# Side-chain chemistry of an antibody interface with 4-carboxymuconolactone decarboxylase

A polar protein surface poses a difficult problem for a binder, because each group it buries gives up water and needs a suitable partner in return. The site considered here, on 4-carboxymuconolactone decarboxylase from Pseudomonadota, mixes acidic and basic side chains, amides and accessible backbone with a few aliphatic residues, spread over helices and loops. The binder is an antibody Fv, mutated in rounds that are each compared with the baseline, the best design up to that point. Every structure and effect on binding described here comes from a predictive model, and none is measured.

Target: MQDEQYQQGLSTRREVMGDAFVDRALAGTTPFTQPIQDHISRNAWGDVWQREGLDRKTRSLVTVAMLTALGKQHELKGHLRGALNNGATVQELQEVLLHAAVYCGIPASVDAFRTAAEVIDGA

Starting Fv: VH: QVQLVQSGAEVKKPGESLKISCKGSGYTFTDAQIGWVRQKPGKGLEWVGIIQPLLGNTRYSPSFQGLVTFSADKSSSTAYLQWSSLQASDTAIYYCARLTYILSNFVMDVWGQGTTVTVSS VL: QSVLTQPPSASGTPGQRVTISCSGGSSNTRINNVNWYQQLPATAPKLLIYNNNKRPSGVSDRFSGSKSGTSASLAISGLQSVDEADYFCAAQLGNSKIMLFGGGTKLTVL

Structure prediction before any mutation:
């Protein structure tokens, strides 16, 4: 059942990540992956991303930093685009990745810089 | 020193196409977004939509979805607003504005001078 | 396209304080940060107040803004004839990239 929390979450996900990104994610969903897609829309986008304690740009920058630390380059690419869409500048992303080099390690930061370069130079 | 300079006034007939421009200077063009605002004669301001020049992502006001197209040329620091088929009701002044994100808010901090578009038979 | 309500006109005499209201009177939108734009006759709009109460560089301290609940206000103290203009409030629709404008208030200085 797709309740109000899910629908609000999906709307927020589209605003942050873009319609094309969300359309691909939903179109690629199988019966096996449906539960994680529902969970993402309901509990990330429909719950945490609804909170007002951090603005959306700040949430995107924090997400970029955490994905850098985790080495999740596929997810990172999407959230780099989302951060730019939410008003982050290229310089702010650069600073976040440099900060991550100090606290998460240079190799993780270098990988994240490669992914960010694909987003920025490929745009 | 930050400026947005728009292309000159246009007089068109219904059914004709049109592309107007908005050139930014005095800042890194891809660091901010460009919004478009319509003002019909004697009326208030209406949101047309926004483009992120680095990525090319757009968001149109529902009233304008399918009626106009935004684009941007990063190399010339220029954003464009375009119609494939003008109508008399498109007669208005069209402003571009730079949107910057300040404290959880998109703010139109610099405006172009406006481009007057007149569509008449 | 406007869900922000402004009075269509306001007036005052030189030296007086005038306020212009802006209300998200519709029940269907969350309105957070209000910006105010001044449009002098035959000119482009200009940012006057952002984020409810902040003035950009170059804007006189005679202009101030406030927000309480779903209502916002622009105040002009020490009214001058050069203040005669249209004033628009604006806000994002929720957190979207859809900007809402009030209908505008024509200020006349008597």
């Amino acid at each position: 059942m797709q309740d109000e929390q899910y629908q609000q979450g999906l709307s927020t996900r589209r605003e942050v990540m873009g319609d094309a990104f969300v359309d691909r994610a939903l179109a690629g969903t199988t019966p096996f992956t449906q539960p994680i897609q529902d969970h993402i829309s309901r509990n990330a986008w429909g719950d945490v991303w609804q909170r007002e304690g951090l603005d959306r740009k700040t949430r995107s920058l924090v997400t970029v930093a955490m994905l850098t630390a985790l080495g999740k380059q596929h997810e990172l690419k999407g959230h780099l685009r989302g951060a730019l869409n939410n008003g982050a500048t290229v310089q702010e992303l650069q600073e976040v990745l440099l900060h991550a080099a100090v606290y998460c390690g240079i190799p993780a930061s270098v990988d994240a810089f490669r992914t960010a370069a694909e987003v920025i130079d490929g745009a | 020193q930050v400026q947005l300079v728009q292309s000159g006034a246009e007089v068109k007939k219904p059914g004709e196409s049109l592309k107007i421009s908005c050139k930014g200077s005095g800042y890194t063009f891809t660091d901010a977004q460009i919004g478009w605002v319509r003002q019909k004669p004697g009326k208030g301001l209406e949101w047309v939509g926004i483009i992120q020049p680095l990525l090319g992502n757009t968001r149109y006001s529902p009233s304008f979805q399918g009626l106009v197209t935004f684009s941007a040329d990063k190399s010339s620091s220029t954003a464009y607003l375009q119609w494939s088929s003008l109508q008399a009701s498109d007669t208005a002044i069209y402003y571009c504005a730079r949107l910057t994100y300040i404290l959880s808010n998109f703010v139109m901090d610099v405006w172009g001078q406006g481009t007057t578009v007149t569509v008449s038979s | 396209q406007s869900v922000l309500t402004q009075p269509p006109s306001a007036s005052g005499t030189p030296g007086q304080r005038v306020t212009i209201s802006c209300s998200g009177g519709s029940s269907n939108t969350r309105i957070n940060n209000v910006n105010w734009y001044q449009q002098l006759p035959a000119t482009a709009p200009k940012l006057l107040i952002y984020n409810n109460n902040k003035r950009p560089s170059g804007v006189s301290d005679r202009f101030s803004g406030s927000k309480s609940g779903t209502s916002a206000s622009l105040a002009i103290s020490g009214l001058q004839s050069v203040d005669e203009a249209d004033y628009f409030c604006a806000a994002q629709l929720g957190n979207s990239k859809i900007m809402l404008f009030g209908g505008g208030t024509k200020l006349t200085v008597l």

Binder residues are marked HC (heavy chain) or LC (light chain), and unmarked residues belong to the target. Numbering runs sequentially along each chain and follows no antibody scheme.

## Round 1: HC aspartate 31 to asparagine, HC phenylalanine 106 to tyrosine, LC arginine 30 to histidine

Together these mutations are computed to be neutral, and the baseline stands. In CDR-H1, HC Asn31 still rests against Thr89 and adds a hydrogen bond to the Val90 backbone. In CDR-H3, HC Tyr106 only grazes Gly87, where phenylalanine packed, while LC His30 in CDR-L1 gives up the salt bridge to Glu52. Gains and losses may cancel.

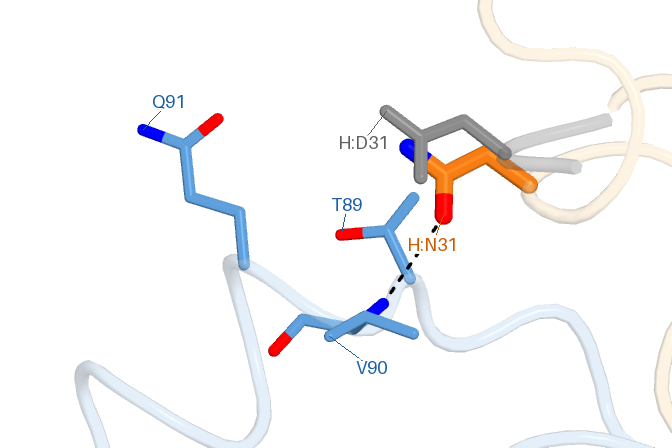
HC aspartate 31 to asparagine near Thr89, Val90 and Gln91, with the old side chain gray, the new one orange and target residues blue. Each close-up shows one of several predicted models, with close polar atoms joined by dashes; the discussion ignores those that don't recur across predictions.

## Round 2: HC aspartate 31 to threonine

This mutation is computed to be strongly unfavorable. Aspartate lay against Thr89, but with threonine the complex cannot be placed reliably, so contacts offer no explanation. Branching close to the backbone may suit this position poorly.

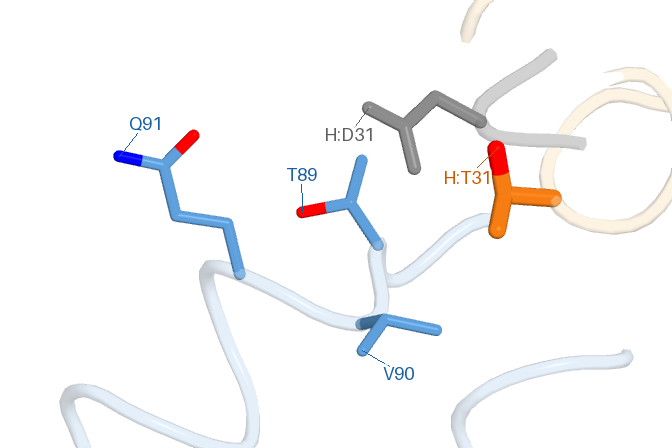
HC aspartate 31 to threonine, with Thr89, Val90 and Gln91.

## Round 3: HC leucine 55 to isoleucine, LC asparagine 95 to glutamate

The pair is computed to be strongly favorable and becomes the baseline. In CDR-H2, HC Ile55 keeps leucine's packing against helical Arg81 and Leu84, reaches Asn85, and hydrogen-bonds to Arg81 through its backbone. In CDR-L3, LC Glu95 retains the Arg56 contacts and adds a hydrogen bond to that residue's backbone, although LC Lys97 stops packing against Asn85. Either mutation could account for the gain.

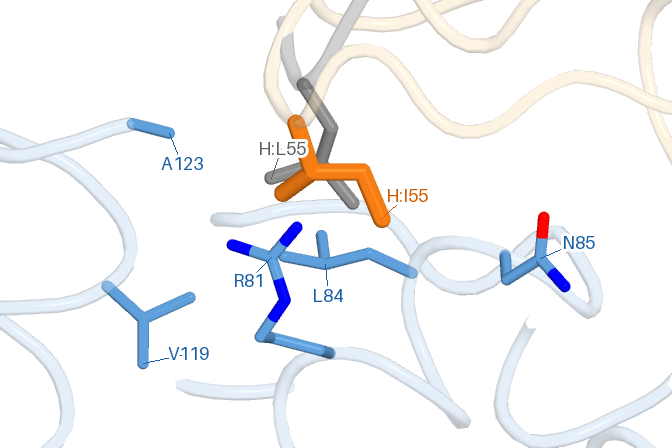
HC leucine 55 to isoleucine, with Arg81, Leu84, Asn85, Val119 and Ala123.

## Round 4: HC tyrosine 101 to phenylalanine, LC asparagine 28 to lysine, LC lysine 97 to arginine

Computed to be favorable, all three mutations are carried forward. HC Phe101 in CDR-H3 loses tyrosine's hydrogen bond to Asp55 but still covers Asp55, Lys57 and Gly87, suggesting that the ring matters more than the hydroxyl. LC Arg97 in CDR-L3 keeps the bond to the Asn85 backbone and trades the side-chain bond for packing. LC position 28 in CDR-L1 has no lasting contact before or after. HC Ile55 and LC Glu95 each shed a contact, so the source of the gain is unclear.

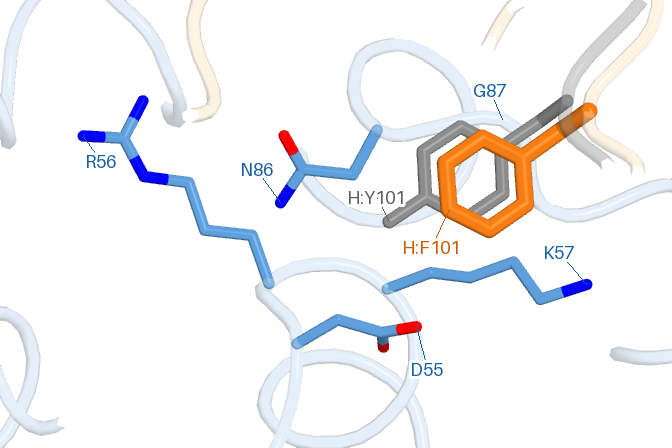
HC tyrosine 101 to phenylalanine, with Asp55, Arg56, Lys57, Asn86 and Gly87.

## Round 5: HC leucine 54 to methionine, LC glutamate 95 to aspartate

These conservative mutations are computed to be unfavorable. HC Met54 in CDR-H2 meets Ile120 instead of Leu84, which HC Gln52 now touches. LC Asp95 stays against Arg56 and bonds to it through its own backbone, but loses glutamate's bond to the Arg56 backbone, perhaps for lack of reach.

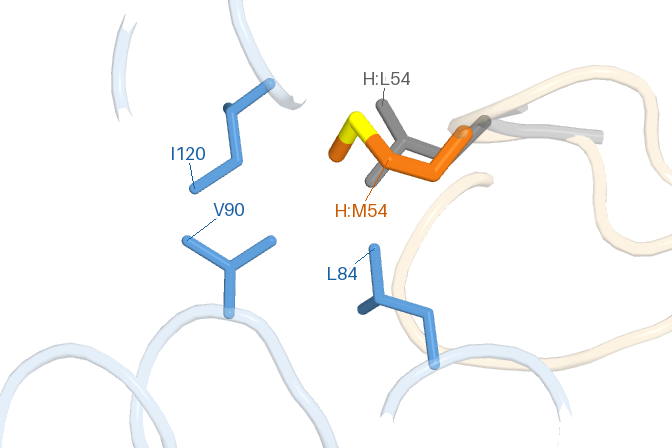
HC leucine 54 to methionine, with Leu84, Val90 and Ile120.

## Round 6: HC arginine 59 to proline, HC phenylalanine 106 to isoleucine

The effect is computed to be highly unfavorable. In the baseline, HC Arg59 of CDR-H2 lies against Glu15 and forms a salt bridge with Asp19, while HC Phe106 covers Asn86 and Gly87. Neither replacement holds a contact, and HC Phe101 shifts from Lys57 to Asn86. Losing a charge pair, a flat ring or both plausibly explains the decline.

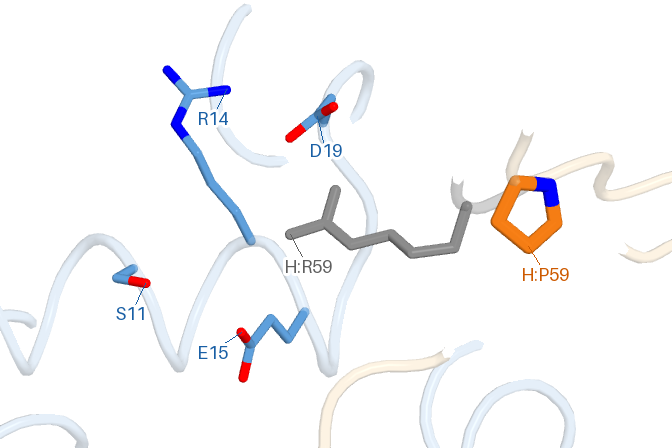
HC arginine 59 to proline, with Ser11, Arg14, Glu15 and Asp19.

## Round 7: HC phenylalanine 106 to proline, LC serine 96 to isoleucine

This combination is computed to be severely unfavorable, and it yields no dependable model of the complex. Proline removes the ring that covered Asn86 and Gly87 and may distort CDR-H3. Isoleucine adds bulk in CDR-L3, where serine only brushed Glu15 and Arg56. Their contributions cannot be separated.

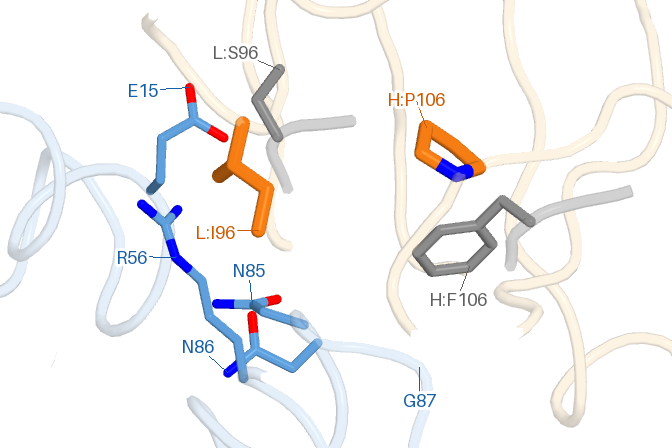
LC serine 96 to isoleucine and HC phenylalanine 106 to proline, with Glu15, Arg56, Asn85, Asn86 and Gly87.

## Round 8: HC isoleucine 55 to leucine, HC phenylalanine 101 to tyrosine, LC arginine 97 to valine

The two reversions and the valine are together computed to be strongly unfavorable. HC Leu55 loses the backbone bond to Arg81, and HC Tyr101 regains the Asp55 bond but leaves Gly87. LC Val97, short and nonpolar, no longer engages Asn85. HC Gln33 also loses its bond to the Leu84 backbone, and new contacts with Asn85 and Ala123 apparently fail to compensate.

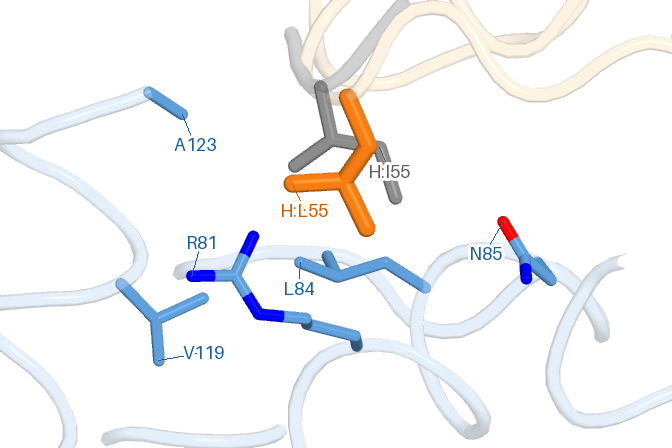
HC isoleucine 55 to leucine, with Arg81, Leu84, Asn85, Val119 and Ala123.

## Round 9: HC glutamine 33 to histidine

Alone, this CDR-H1 mutation is computed to be highly unfavorable. Glutamine hydrogen-bonds to the backbone of both Leu84 and Asn85, whereas histidine engages only Asn85. The salt bridge from HC Arg59 to Asp19 also disappears. A flexible amide probably fits this helix end better than a rigid ring.

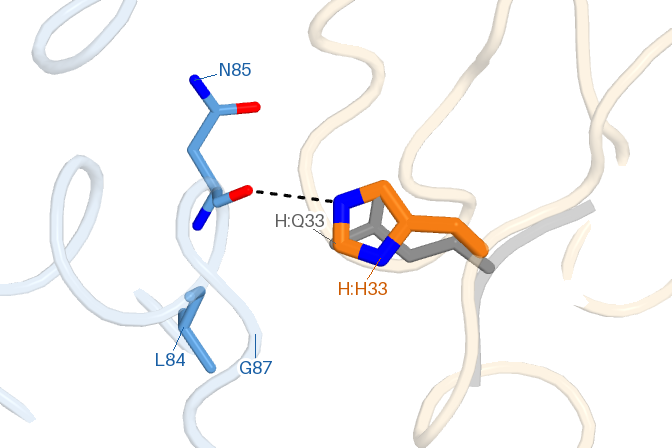
HC glutamine 33 to histidine, with Leu84, Asn85 and Gly87.

## Round 10: LC glutamate 95 to asparagine

Restoring the original residue is computed to be strongly unfavorable. As with aspartate, a bond from the binder's backbone to Arg56 replaces glutamate's bond to the Arg56 backbone. HC Asn57 gains a bond to Asn85, but HC Arg59 loses its Asp19 salt bridge. This isolated reversion supports a role for glutamate in round 3, possibly through its length and its charge near an arginine.

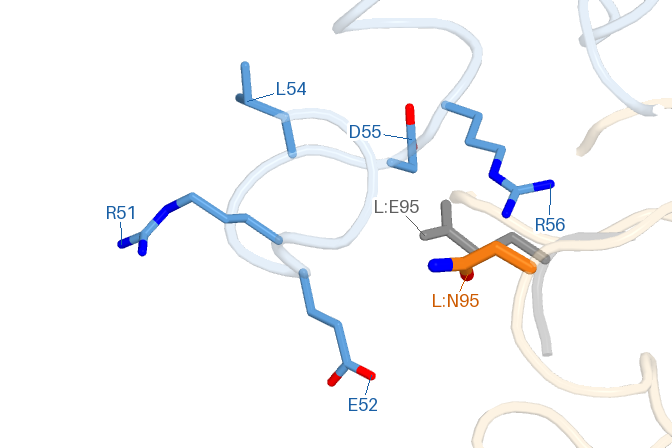
LC glutamate 95 to asparagine, with Arg51, Glu52, Leu54, Asp55 and Arg56.

## Round 11: HC asparagine 57 to aspartate

This CDR-H2 mutation is computed to be favorable and enters the baseline. Asparagine merely rested against Asn85, whereas aspartate also hydrogen-bonds to it. HC Gln52 gains contact with Leu84, while LC Arg97 loses its bond to the Asn85 backbone. The carboxylate likely offers a stronger acceptor at almost the same size.

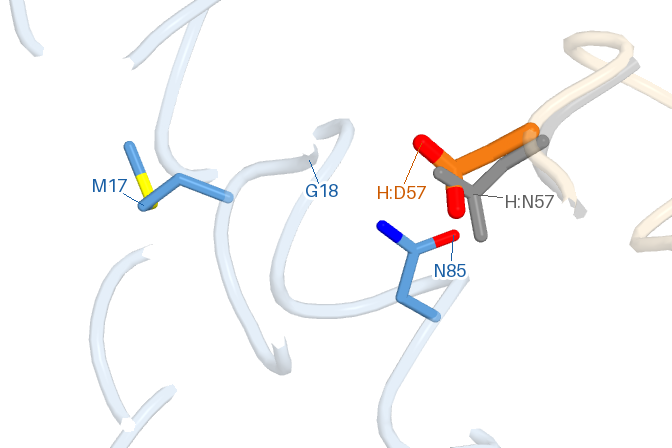
HC asparagine 57 to aspartate, with Met17, Gly18 and Asn85.

## Round 12: HC aspartate 57 to tryptophan

Tryptophan is computed to be highly unfavorable here. It still touches Asn85 but hydrogen-bonds to the Glu15 backbone instead. Its bulk seems to disturb its neighbors: HC Arg59 loses the Asp19 salt bridge, HC Gln52 leaves Leu84, and LC Ser96 leaves Glu15.

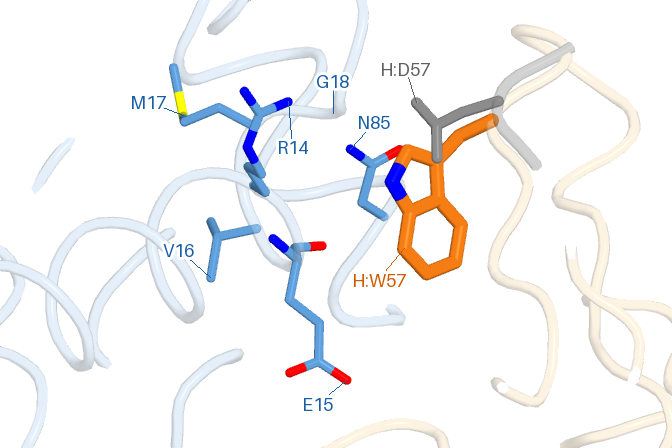
HC aspartate 57 to tryptophan, with Arg14, Glu15, Val16, Met17, Gly18 and Asn85.

## Round 13: HC isoleucine 55 to threonine, HC arginine 59 to glutamine

Jointly, the mutations are computed to be strongly unfavorable. The smaller, polar HC Thr55 only skims Arg81 and Leu84. HC Gln59 just brushes Glu15, whereas arginine lay along Arg14 and Glu15, bonded to the Arg14 backbone and paired with Asp19. Lost hydrophobic surface and lost charge may both contribute.

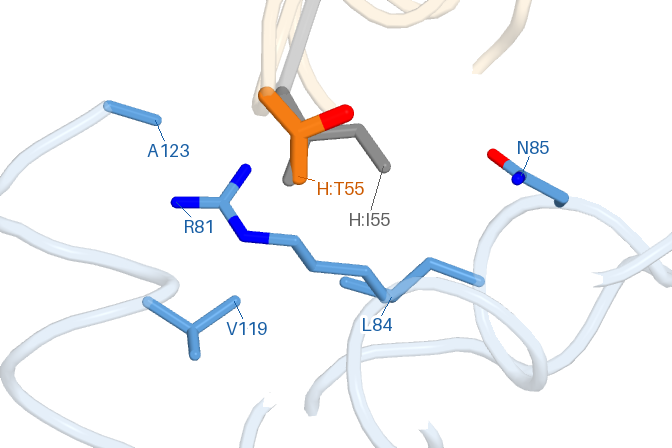
HC isoleucine 55 to threonine, with Arg81, Leu84, Asn85, Val119 and Ala123.

## Round 14: HC isoleucine 55 to leucine, HC aspartate 57 to histidine, HC phenylalanine 106 to leucine

This set is computed to be severely unfavorable. HC Leu55 keeps isoleucine's partners, and HC His57 preserves the Asn85 hydrogen bond while also touching Arg81. The clearer losses lie in CDR-H3, where HC Leu106 leaves Asn86 and Gly87 and HC Phe101 slips off Asp55 and Lys57. As in round 6, this hints that one ring helps position the other.

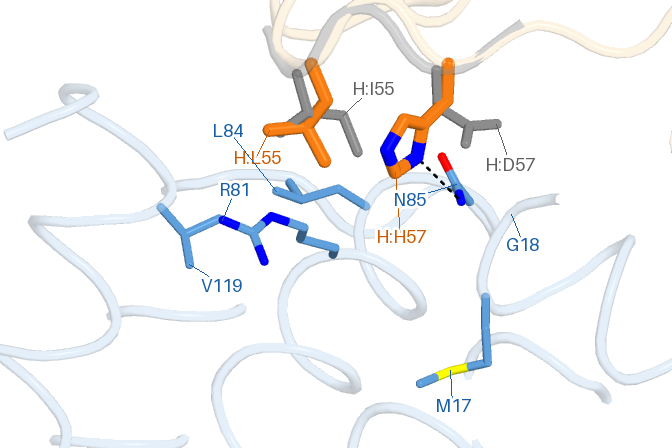
HC isoleucine 55 to leucine and HC aspartate 57 to histidine, with Met17, Gly18, Arg81, Leu84, Asn85 and Val119.

## Round 15: HC threonine 28 to aspartate, HC leucine 103 to glycine

The computed effect is negligible, and the baseline is retained. HC position 28 in CDR-H1 has no persistent contact with either side chain. HC Leu103 in CDR-H3 has none either, and glycine only grazes Asp55. Both positions appear peripheral.

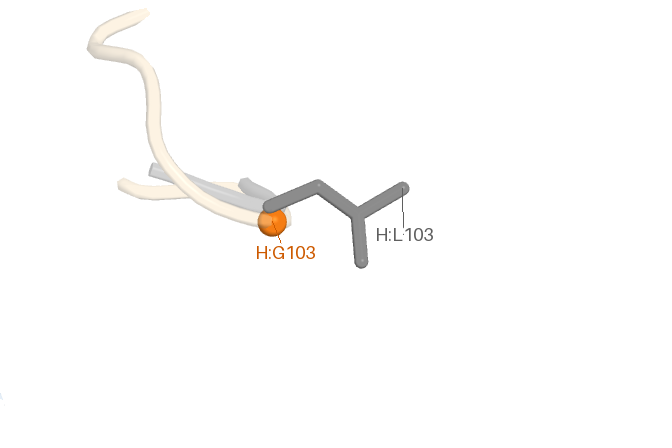
HC leucine 103 to glycine, with no target residue close enough to be drawn.

## Round 16: HC aspartate 57 to glycine, LC glutamate 95 to tyrosine, LC arginine 97 to tyrosine

These mutations are computed to be highly unfavorable. HC Gly57 loses the Asn85 hydrogen bond, and LC Tyr97 moves from Asn85 to Glu15. LC Tyr95 spreads over Glu52, Asp55 and Arg56, bonding to the backbone of Glu52 in place of that of Arg56. HC Arg59 turns from Asp19 toward Asn85. Added aromatic surface seems a poor substitute for the lost polar pairings.

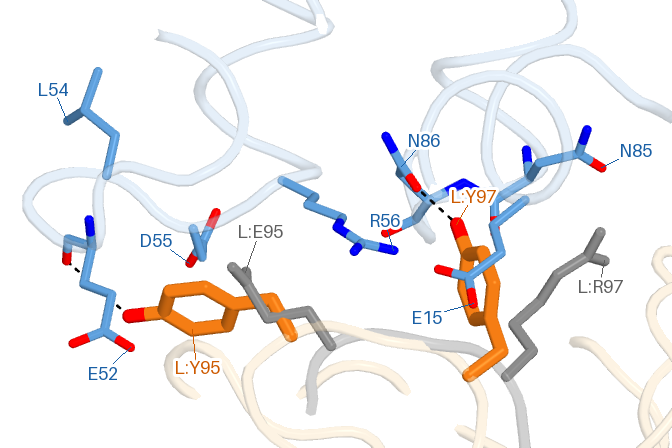
LC glutamate 95 to tyrosine and LC arginine 97 to tyrosine, with Glu15, Glu52, Leu54, Asp55, Arg56, Asn85 and Asn86.

## Round 17: HC glutamine 33 to phenylalanine, HC phenylalanine 101 to tyrosine, LC glutamate 95 to asparagine

The combination is computed to be strongly unfavorable. HC Phe33 lies against Asn85 and Gly87 but cannot form glutamine's backbone-directed bonds, and it may crowd HC Phe106, which leaves Asn86 and Gly87. HC Tyr101 trades packing against Asp55 for a hydrogen bond, and LC Asn95 again loses the bond to the Arg56 backbone.

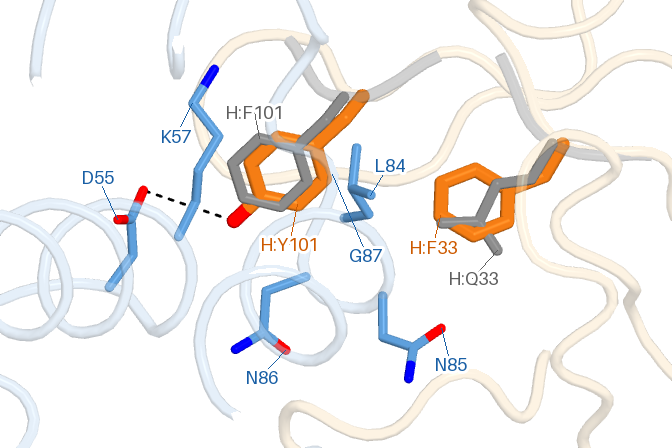
HC phenylalanine 101 to tyrosine and HC glutamine 33 to phenylalanine, with Asp55, Lys57, Leu84, Asn85, Asn86 and Gly87.

## The resulting design

The best design is that of round 11, which carries HC Ile55, Asp57 and Phe101 with LC Lys28, Glu95 and Arg97. Its interface is modelled with confidence, and its mutations are computed to be strongly favorable relative to the start.

Final Fv: VH: QVQLVQSGAEVKKPGESLKISCKGSGYTFTDAQIGWVRQKPGKGLEWVGIIQPLIGDTRYSPSFQGLVTFSADKSSSTAYLQWSSLQASDTAIYYCARLTFILSNFVMDVWGQGTTVTVSS VL: QSVLTQPPSASGTPGQRVTISCSGGSSKTRINNVNWYQQLPATAPKLLIYNNNKRPSGVSDRFSGSKSGTSASLAISGLQSVDEADYFCAAQLGESRIMLFGGGTKLTVL

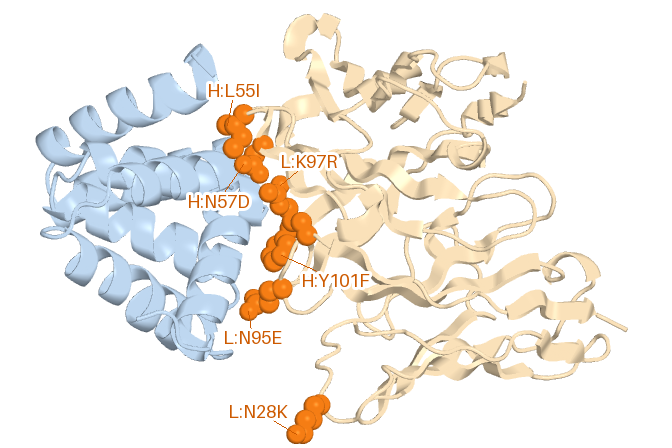
The final complex, with the target pale blue, the binder pale orange and side chains that differ from the start as orange spheres.

## What the target asks of a binder

The predictions favor close polar complementarity around Leu84 and Asn85, with glutamine at HC 33 to bond to their backbone and a compact carboxylate at HC 57 for the Asn85 side chain. At Arg56 they favor glutamate at LC 95. These three preferences rest on single mutations and are the best supported.

Evidence from combined mutations points to aliphatic HC Leu54 and Ile55 against Leu84, Ile120 and Arg81, and to aromatic rings at HC 101 and 106 over Asp55, Lys57, Asn86 and Gly87. It also favors arginine at HC 59 for Asp19 and a long, basic side chain at LC 97 beside Asn85. HC Ser104 bonds to Asp55 but is untested, while the salt bridge from LC Arg30 to Glu52 may be dispensable.

The predictions argue against rings at HC 33, bulk at HC 57, threonine at HC 31, shorter side chains at LC 95 and nonaromatic residues at HC 106. They also warn against mutations that gain a local contact while disrupting the pairing of HC Arg59 with Asp19.